Designing a nanobody against a DUF982 domain-containing protein

Target sequence: MADKRFATPLYVADGPRMIREIACLEDAIDFLETLREPVNGTVHDTALKACYRAASGLLAIEHGRRAFESFAMMSRLLEDVPPQPWKIPQEAGAGGGAAA

Starting nanobody, numbered sequentially along the chain: QVQLVESGGGLVQAGGSLRLSCAASGRTSSITSVGWFRQAPGKEREIVGAIGWKIDVEYYADSVRGRVTISRDYAQNTVYLQMNSLKPEDTAVYYCAARTKGRSGSILSPGGYAYWGQGTQVTVSS

Here is the predicted structure of the unmutated complex.
């Protein structure tokens, strides 16, 4: 996985029965570019641009995360996945706690 | 369902410039982005950069940032890689590749790309 990790992942609906984890900018770009039924065209494009700029180091990683989250929320794709004790990262923020 | 053909490779002196082309045909409406990759002898394919097919987005790898520009010509379904200030380290086979709707994978990894051209050799002499 690339070094563009989010401090905490996002979870989105991927079709009618699947939930997909978005843990980094690459995951976000992959989701946005391969979505079979694109929704909210302007918001989608804005999120994609923010994610690309963040991947290129022109924005903070978390700025790209917030743009993706906003897209997912407005598109009714964002899932509220409760924390699972065995899934919580052992060391929060280790790889990407600093701002870009 | 998508065919990609690279052209424009060749021999160039260090410091020179070269422009590669990637002509797409077939079901090009399914393309979401085009990436340029390169593979030097004994190394894995690595991304050089990518450009959105319909959306104005671009990515460039750190190793080439500032020296390359990717552009597209919608009328001809063609993507270009302009390379300037070439170094011997840029010697490689260059490939274009396409990501499509419904295919999952990283934009930075060859596995995220469904269709590939045959490659074009770029050789930079010192």
């Amino acid at each position: 996985m690339a070094d563009k990790r989010f401090a905490t992942p996002l979870y989105v609906a991927d079709g009618p029965r699947m939930i997909r984890e978005i843990a980094c900018l690459e995951d976000a770009i992959d989701f946005l570019e391969t979505l079979r039924e694109p929704v909210n065209g302007t918001v989608h494009d804005t999120a994609l641009k923010a994610c690309y700029r963040a991947a290129s180091g022109l924005l903070a990683i978390e700025h790209g995360r917030r743009a993706f989250e906003s897209f997912a929320m407005m598109s009714r794709l964002l899932e509220d996945v409760p924390p699972q004790p065995w899934k919580i990262p052992q060391e929060a923020g280790a790889g990407g706690g600093a701002a870009a | 369902q998508v065919q990609l053909v690279e052209s424009g490779g060749g021999l160039v002196q260090a410091g020179g410039s070269l422009r590669l082309s990637c002509a797409a045909s077939g079901r090009t409406s399914s393309i979401t982005s085009v990436g340029w990759f390169r593979q030097a002898p004994g190394k894995e394919r690595e991304i050089v950069g990518a450009i959105g097919w319909k959306i104005d987005v671009e990515y460039y790898a750190d190793s080439v940032r500032g020296r390359v520009t990717i552009s597209r010509d919608y009328a001809q379904n063609t993507v270009y890689l302009q390379m300037n200030s070439l170094k011997p380290e840029d010697t490689a086979v260059y490939y274009c590749a396409a990501r499509t709707k419904g295919r999952s994978g990283s934009i930075l990894s060859p596995g995220g790309y469904a269709y590939w051209g045959q490659g074009t050799q770029v050789t930079v002499s010192s």

All structures and binding effects described here are computed, not measured.

1. Q: What do S33Y in CDR1 and G102E in CDR3 do to the starting design? A: Predicted binding is far weaker, and the start remains the running best. Binder S33 and G102 only graze the target, near E33 and Y52 and near T34, respectively. The larger side chains may not fit there, but the variant has no reliable pose from which to judge.

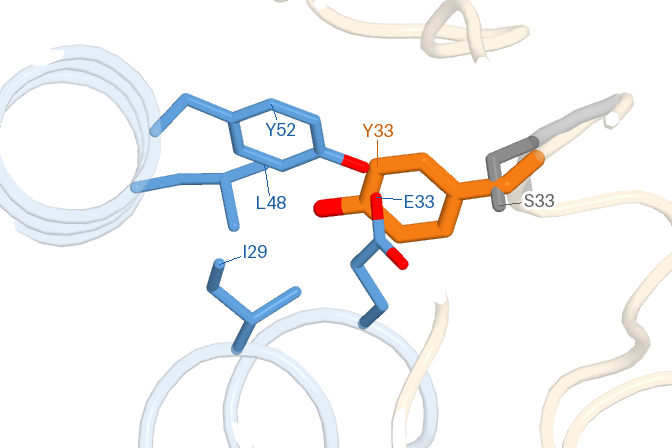
S33Y laid onto the earlier pose near target I29, E33, L48 and Y52, with the old side chain gray, the new one orange and target residues blue. Only one of the repeated predictions is pictured each time, with dashes for its possible hydrogen bonds; the discussion ignores those that don't recur across predictions.

2. Q: How do T32L in CDR1 and L108F in CDR3 fare? A: They are expected to enhance affinity and become the running best. Binder L32 rests against target E33, as threonine did. F108 keeps leucine's contact with target E26 and also reaches K4 and A55, while binder Y60 gains a backbone hydrogen bond to target S56. The broader aromatic surface is a plausible cause, though neither mutation is tested alone.

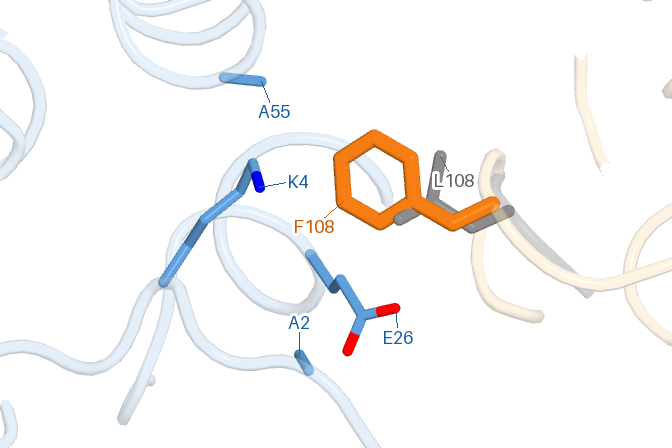
L108F with target A2, K4, E26 and A55.

3. Q: What follows from I107F and F108S, neighbors in CDR3? A: The variant ranks lower and is dropped. Binder F107 retains isoleucine's packing against target I29 and Y52 and adds M1 and E26. S108 touches target M1 and hydrogen-bonds to E26, but gives up K4 and A55. The new contacts may be poor compensation for losing the ring at 108.

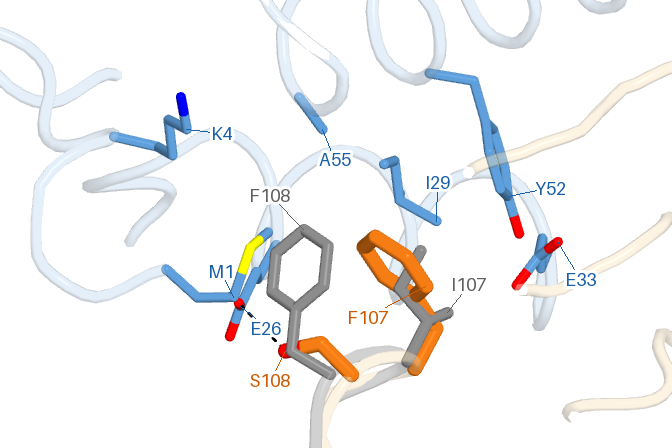
I107F and F108S with target M1, K4, E26, I29, E33, Y52 and A55.

4. Q: What is the effect of G52A in CDR2 with S104H in CDR3? A: The pair is predicted to be beneficial and is carried forward. Binder G52 has no lasting contact, whereas alanine's methyl group meets target Y52. H104 preserves serine's hydrogen bond to target D30 and lays its ring against D30 and T34. Nearby, binder I55 gains target K49 and binder V57 loses target L48. Either mutation could help by filling unused space.

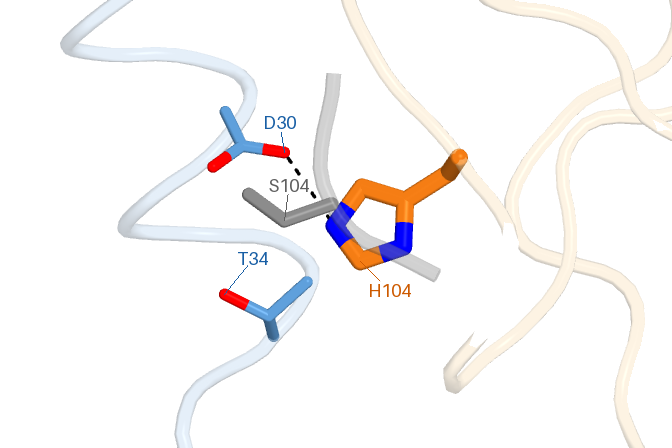
S104H with target D30 and T34.

5. Q: How does the design respond to E58L and Y59R in CDR2? A: They are expected to reduce affinity sharply, so the running best stands. Binder E58 only brushes target Y52 and S56, but binder Y59 lies against target Y52, A55 and S56. A flexible, charged arginine may be a poor substitute for that ring. With no dependable pose for the variant, this remains conjecture.

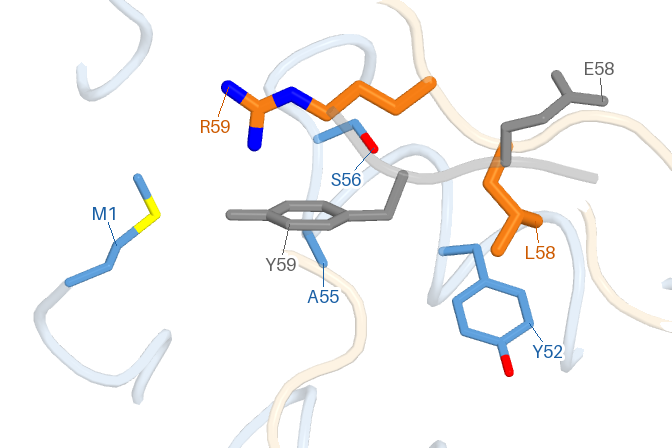
Y59R and E58L with target M1, Y52, A55 and S56.

6. Q: What happens with I55S in CDR2 and H104S in CDR3? A: Predicted binding is weaker, and neither is kept. Binder I55 packs against target D45, L48 and K49. Serine hydrogen-bonds to D45 and still touches K49, but loses the hydrophobic contact with L48. Binder S104 loses histidine's hold on target D30 and only skims T34. Reduced packing at either site could explain the decline.

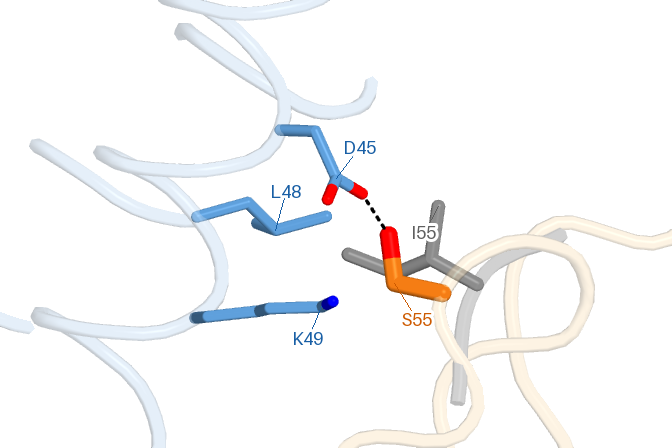
I55S with target D45, L48 and K49.

7. Q: What comes of H104F and S106F in CDR3? A: They are expected to hurt and are set aside. Binder F104 still touches target D30, but cannot make histidine's hydrogen bond. F106 likewise loses serine's hydrogen bond to target E26 and hardly reaches it. The pose shifts, separating binder R65 from target S56 and binder F108 from target E26. This acidic surface probably suits polar side chains better.

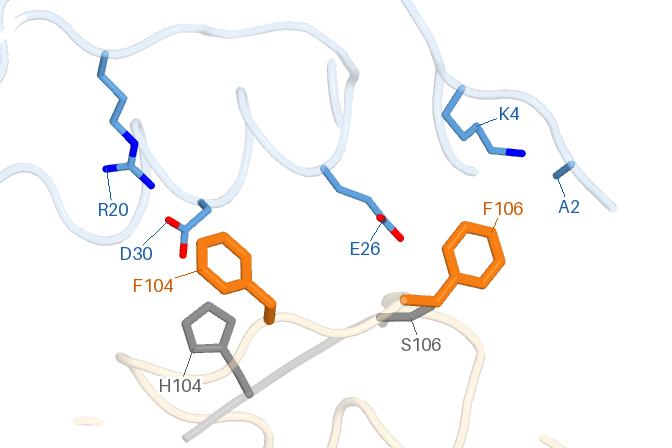
H104F and S106F, with the old binder laid onto the new pose, near target A2, K4, R20, E26 and D30.

8. Q: How does A52R in CDR2 perform alongside H104S? A: The variant ranks lower, leaving the running best in place. Binder R52 reaches beyond target Y52 to L48 and forms a salt bridge with E33, while S104 has no lasting contact. The pose shifts and some contacts appear, including a salt bridge from binder D62 to target K4. However, binder L32 and R99 lose target E33, and binder I55 loses target L48. The long arginine may displace existing partners.

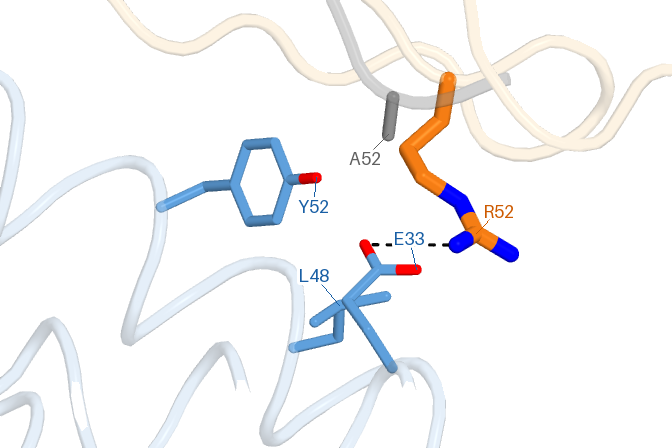
A52R with target E33, L48 and Y52.

9. Q: What do I55L in CDR2 and G111S in CDR3 do? A: They are predicted to be neutral and are not adopted. Binder L55 covers target D45, L48 and K49 just as isoleucine does, suggesting that either branched hydrophobic side chain serves. Binder position 111 makes no sustained contact as glycine or serine.

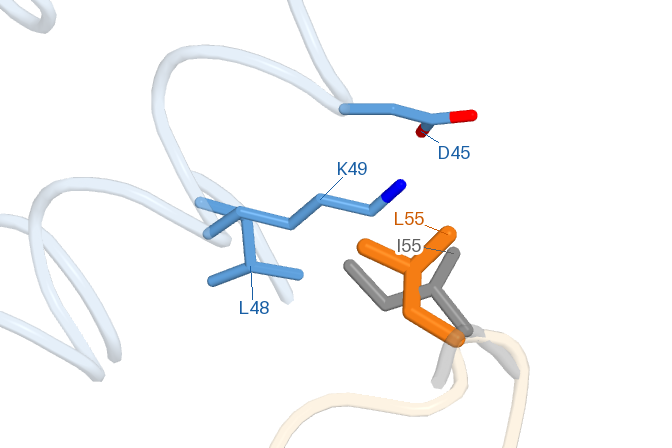
I55L with target D45, L48 and K49.

10. Q: Where do A50Q and E58L in CDR2 leave the design? A: It ranks far lower, and both are discarded. Binder Q50 hydrogen-bonds to target Y52, which alanine only grazes, and L58 remains peripheral, near target S56. Meanwhile binder I55, Y59 and Y60 lose their contacts with target K49, Y52 and S56, respectively. Glutamine may crowd this patch, but E58L also features in the steep drop of trial 5 and could be responsible.

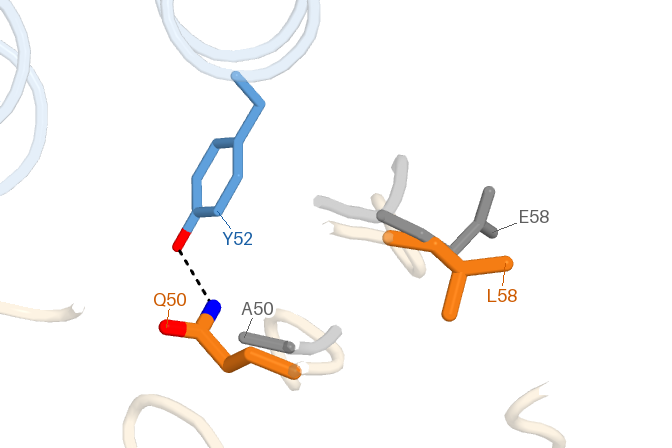
A50Q and E58L with target Y52.

11. Q: What results from Y59I in CDR2 and F108P in CDR3? A: Predicted binding is much weaker, so the running best is unchanged. Binder I59 keeps target Y52 and S56 but loses A55, and P108 retains none of phenylalanine's contacts. In the shifted pose, binder S106 gains a backbone hydrogen bond to target E26, but binder Y60 and R65 leave target S56 and binder I55 leaves target K49. Removing both rings probably loosens the fit, and proline may also distort the loop.

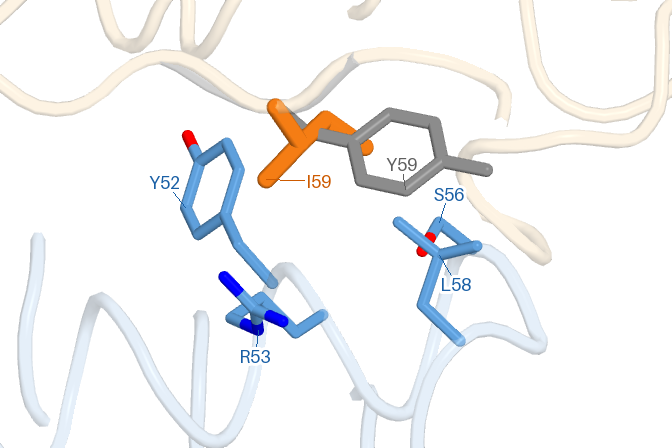
Y59I, with the old binder laid onto the new pose, near target Y52, R53, S56 and L58.

12. Q: How do L32Y in CDR1 and S106N in CDR3 compare with the running best? A: They are expected to help and form the new running best. Binder Y32 extends leucine's packing from target E33 to T34. N106 stays against target E26 without serine's hydrogen bond, so that bond appears dispensable. Tyrosine's longer reach may account for the gain, although the mutations are not separated.

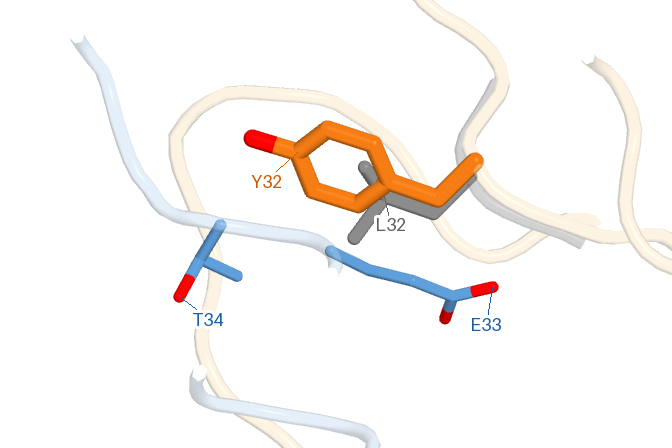
L32Y with target E33 and T34.

13. Q: What is the effect of Y32F in CDR1 and R99K in CDR3? A: They are predicted to be deleterious and are not retained. Binder F32 keeps target E33 but trades T34 for L48. R99 forms salt bridges with target D30 and E33, whereas lysine holds only E33. Binder H104 also loses a hydrogen bond to target T34, and binder F108 loses target K4. Arginine's broad guanidinium group may span the acids better, and tyrosine's hydroxyl may matter too.

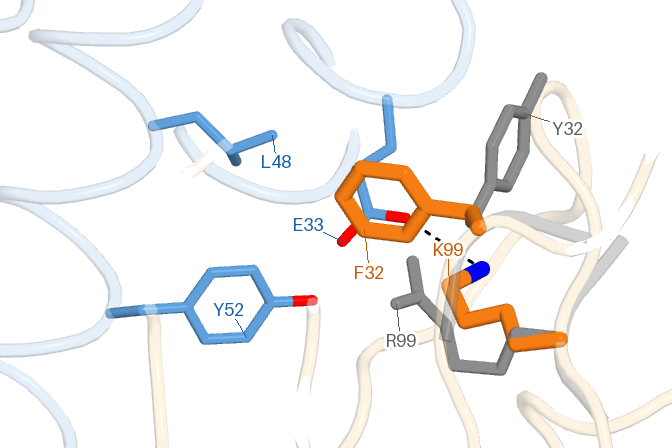
R99K and Y32F, with the old binder laid onto the new pose, near target E33, L48 and Y52.

14. Q: How do N106R and F108Y in CDR3 fare? A: They are expected to reduce affinity greatly and are dropped. Binder R106 adds salt bridges to target E26 and D27. Y108 gains a backbone hydrogen bond to target E26 and keeps A55, but loses K4. Binder I107 also loses target I29, and binder H104 loses a hydrogen bond to target R20. Disturbed packing along the loop may outweigh the charge pairing, though the contacts do not clearly explain so large a drop.

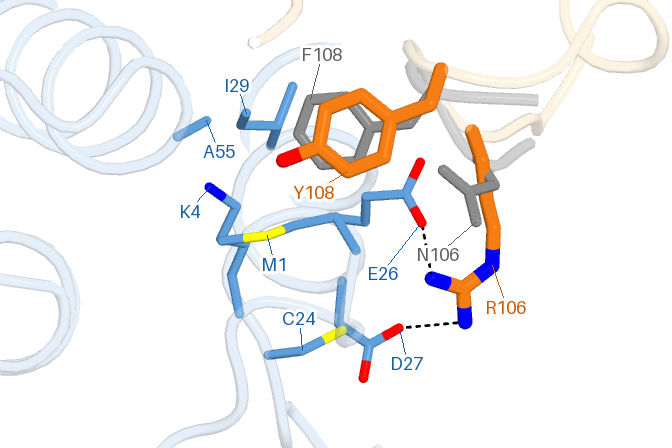
F108Y and N106R with target M1, K4, C24, E26, D27, I29 and A55.

15. Q: What happens when K54Q in CDR2 accompanies H104S? A: Predicted binding is about the same, and the running best stays. Binder Q54 hydrogen-bonds to the backbone of target E33, where lysine has no stable contact. H104 packs against and hydrogen-bonds to target R20, D30 and T34, while serine keeps only the bond to D30. A gain may offset a loss, or histidine may contribute less than its contacts suggest.

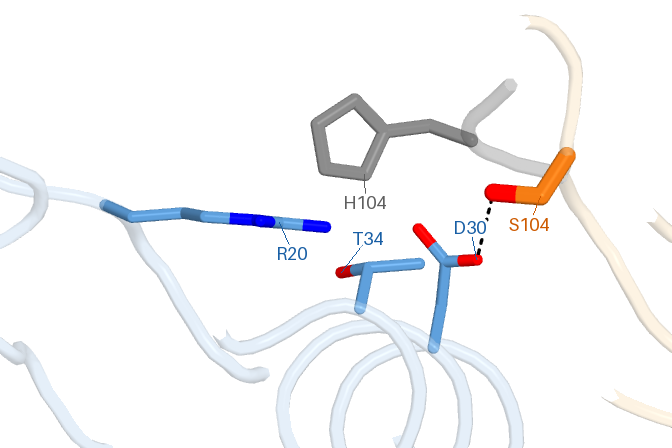
H104S with target R20, D30 and T34.

16. Q: What follows from Y32K in CDR1 and F108I in CDR3? A: The variant ranks far lower and is set aside. The nanobody adopts a different pose. Binder K32 touches target E33 without a salt bridge and loses T34, while I108 meets target S56 instead of K4, E26 and A55. Either aromatic ring may help hold the earlier orientation.

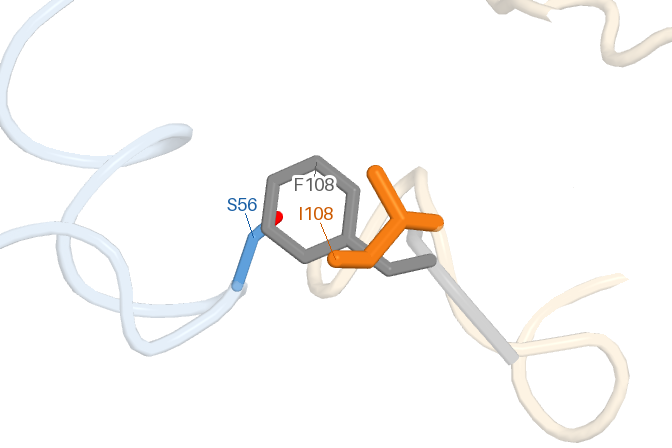
F108I, with the old binder laid onto the new pose, near target S56.

17. Q: What do S33F in CDR1 and R103L in CDR3 do? A: They are expected to hurt badly and are not kept. The nanobody binds in another orientation in the model. Binder position 33 moves from the fringe of target E33 and Y52 to pack against Y52, A55 and S56. Position 103 grazes target K4 instead of D30 and T34. Together with trial 1, this suggests little room for a ring at binder position 33, though both trials include another mutation.

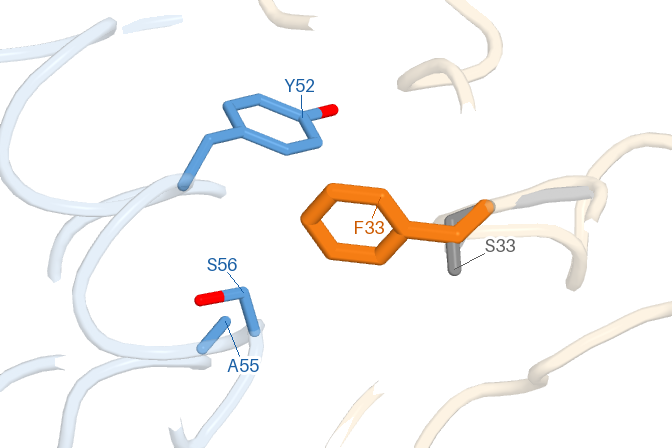
S33F, with the old binder laid onto the new pose, near target Y52, A55 and S56.

The best design overall comes from trial 12. It carries T32Y, G52A, S104H, S106N and L108F, ranks far higher than the start, and has a confidently predicted interface.

Final sequence: QVQLVESGGGLVQAGGSLRLSCAASGRTSSIYSVGWFRQAPGKEREIVGAIAWKIDVEYYADSVRGRVTISRDYAQNTVYLQMNSLKPEDTAVYYCAARTKGRHGNIFSPGGYAYWGQGTQVTVSS

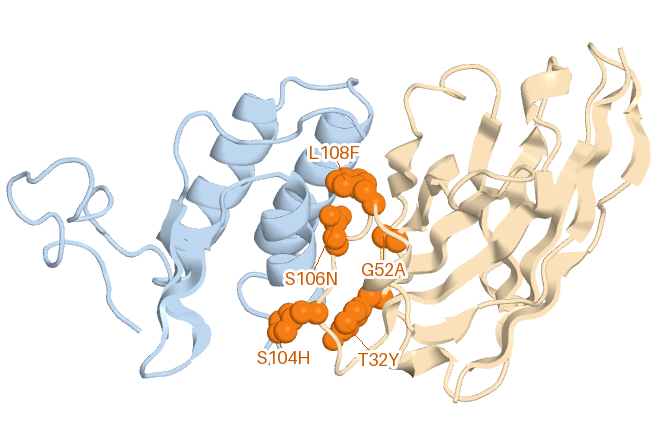
The final complex, with the target pale blue, the binder pale orange and side chains that differ from the start as orange spheres.

What does this target want from a binder? Along target E26, D30, E33 and T34, the predictions favor polar side chains that also pack: tyrosine at binder position 32, arginine at 99, histidine at 104 (where serine can suffice alongside Q54) and a compact residue such as asparagine at 106. The backbone of binder G105 adds a hydrogen bond to target D30.

Around target I29, L48, Y52 and A55, they favor close hydrophobic packing from binder A52, isoleucine or leucine at 55, V57, Y59, I107 and F108, with that last ring also reaching target K4 and E26. Binder framework residues Y60 and R65 hydrogen-bond to target S56.

Since mutations come in pairs, individual preferences remain tentative. The predictions disfavor rings at binder position 33, arginine at 52, leucine at 58, phenylalanine at 104 and 106, and replacing Y59 or F108. They also caution against gaining a salt bridge or hydrogen bond at the expense of established packing.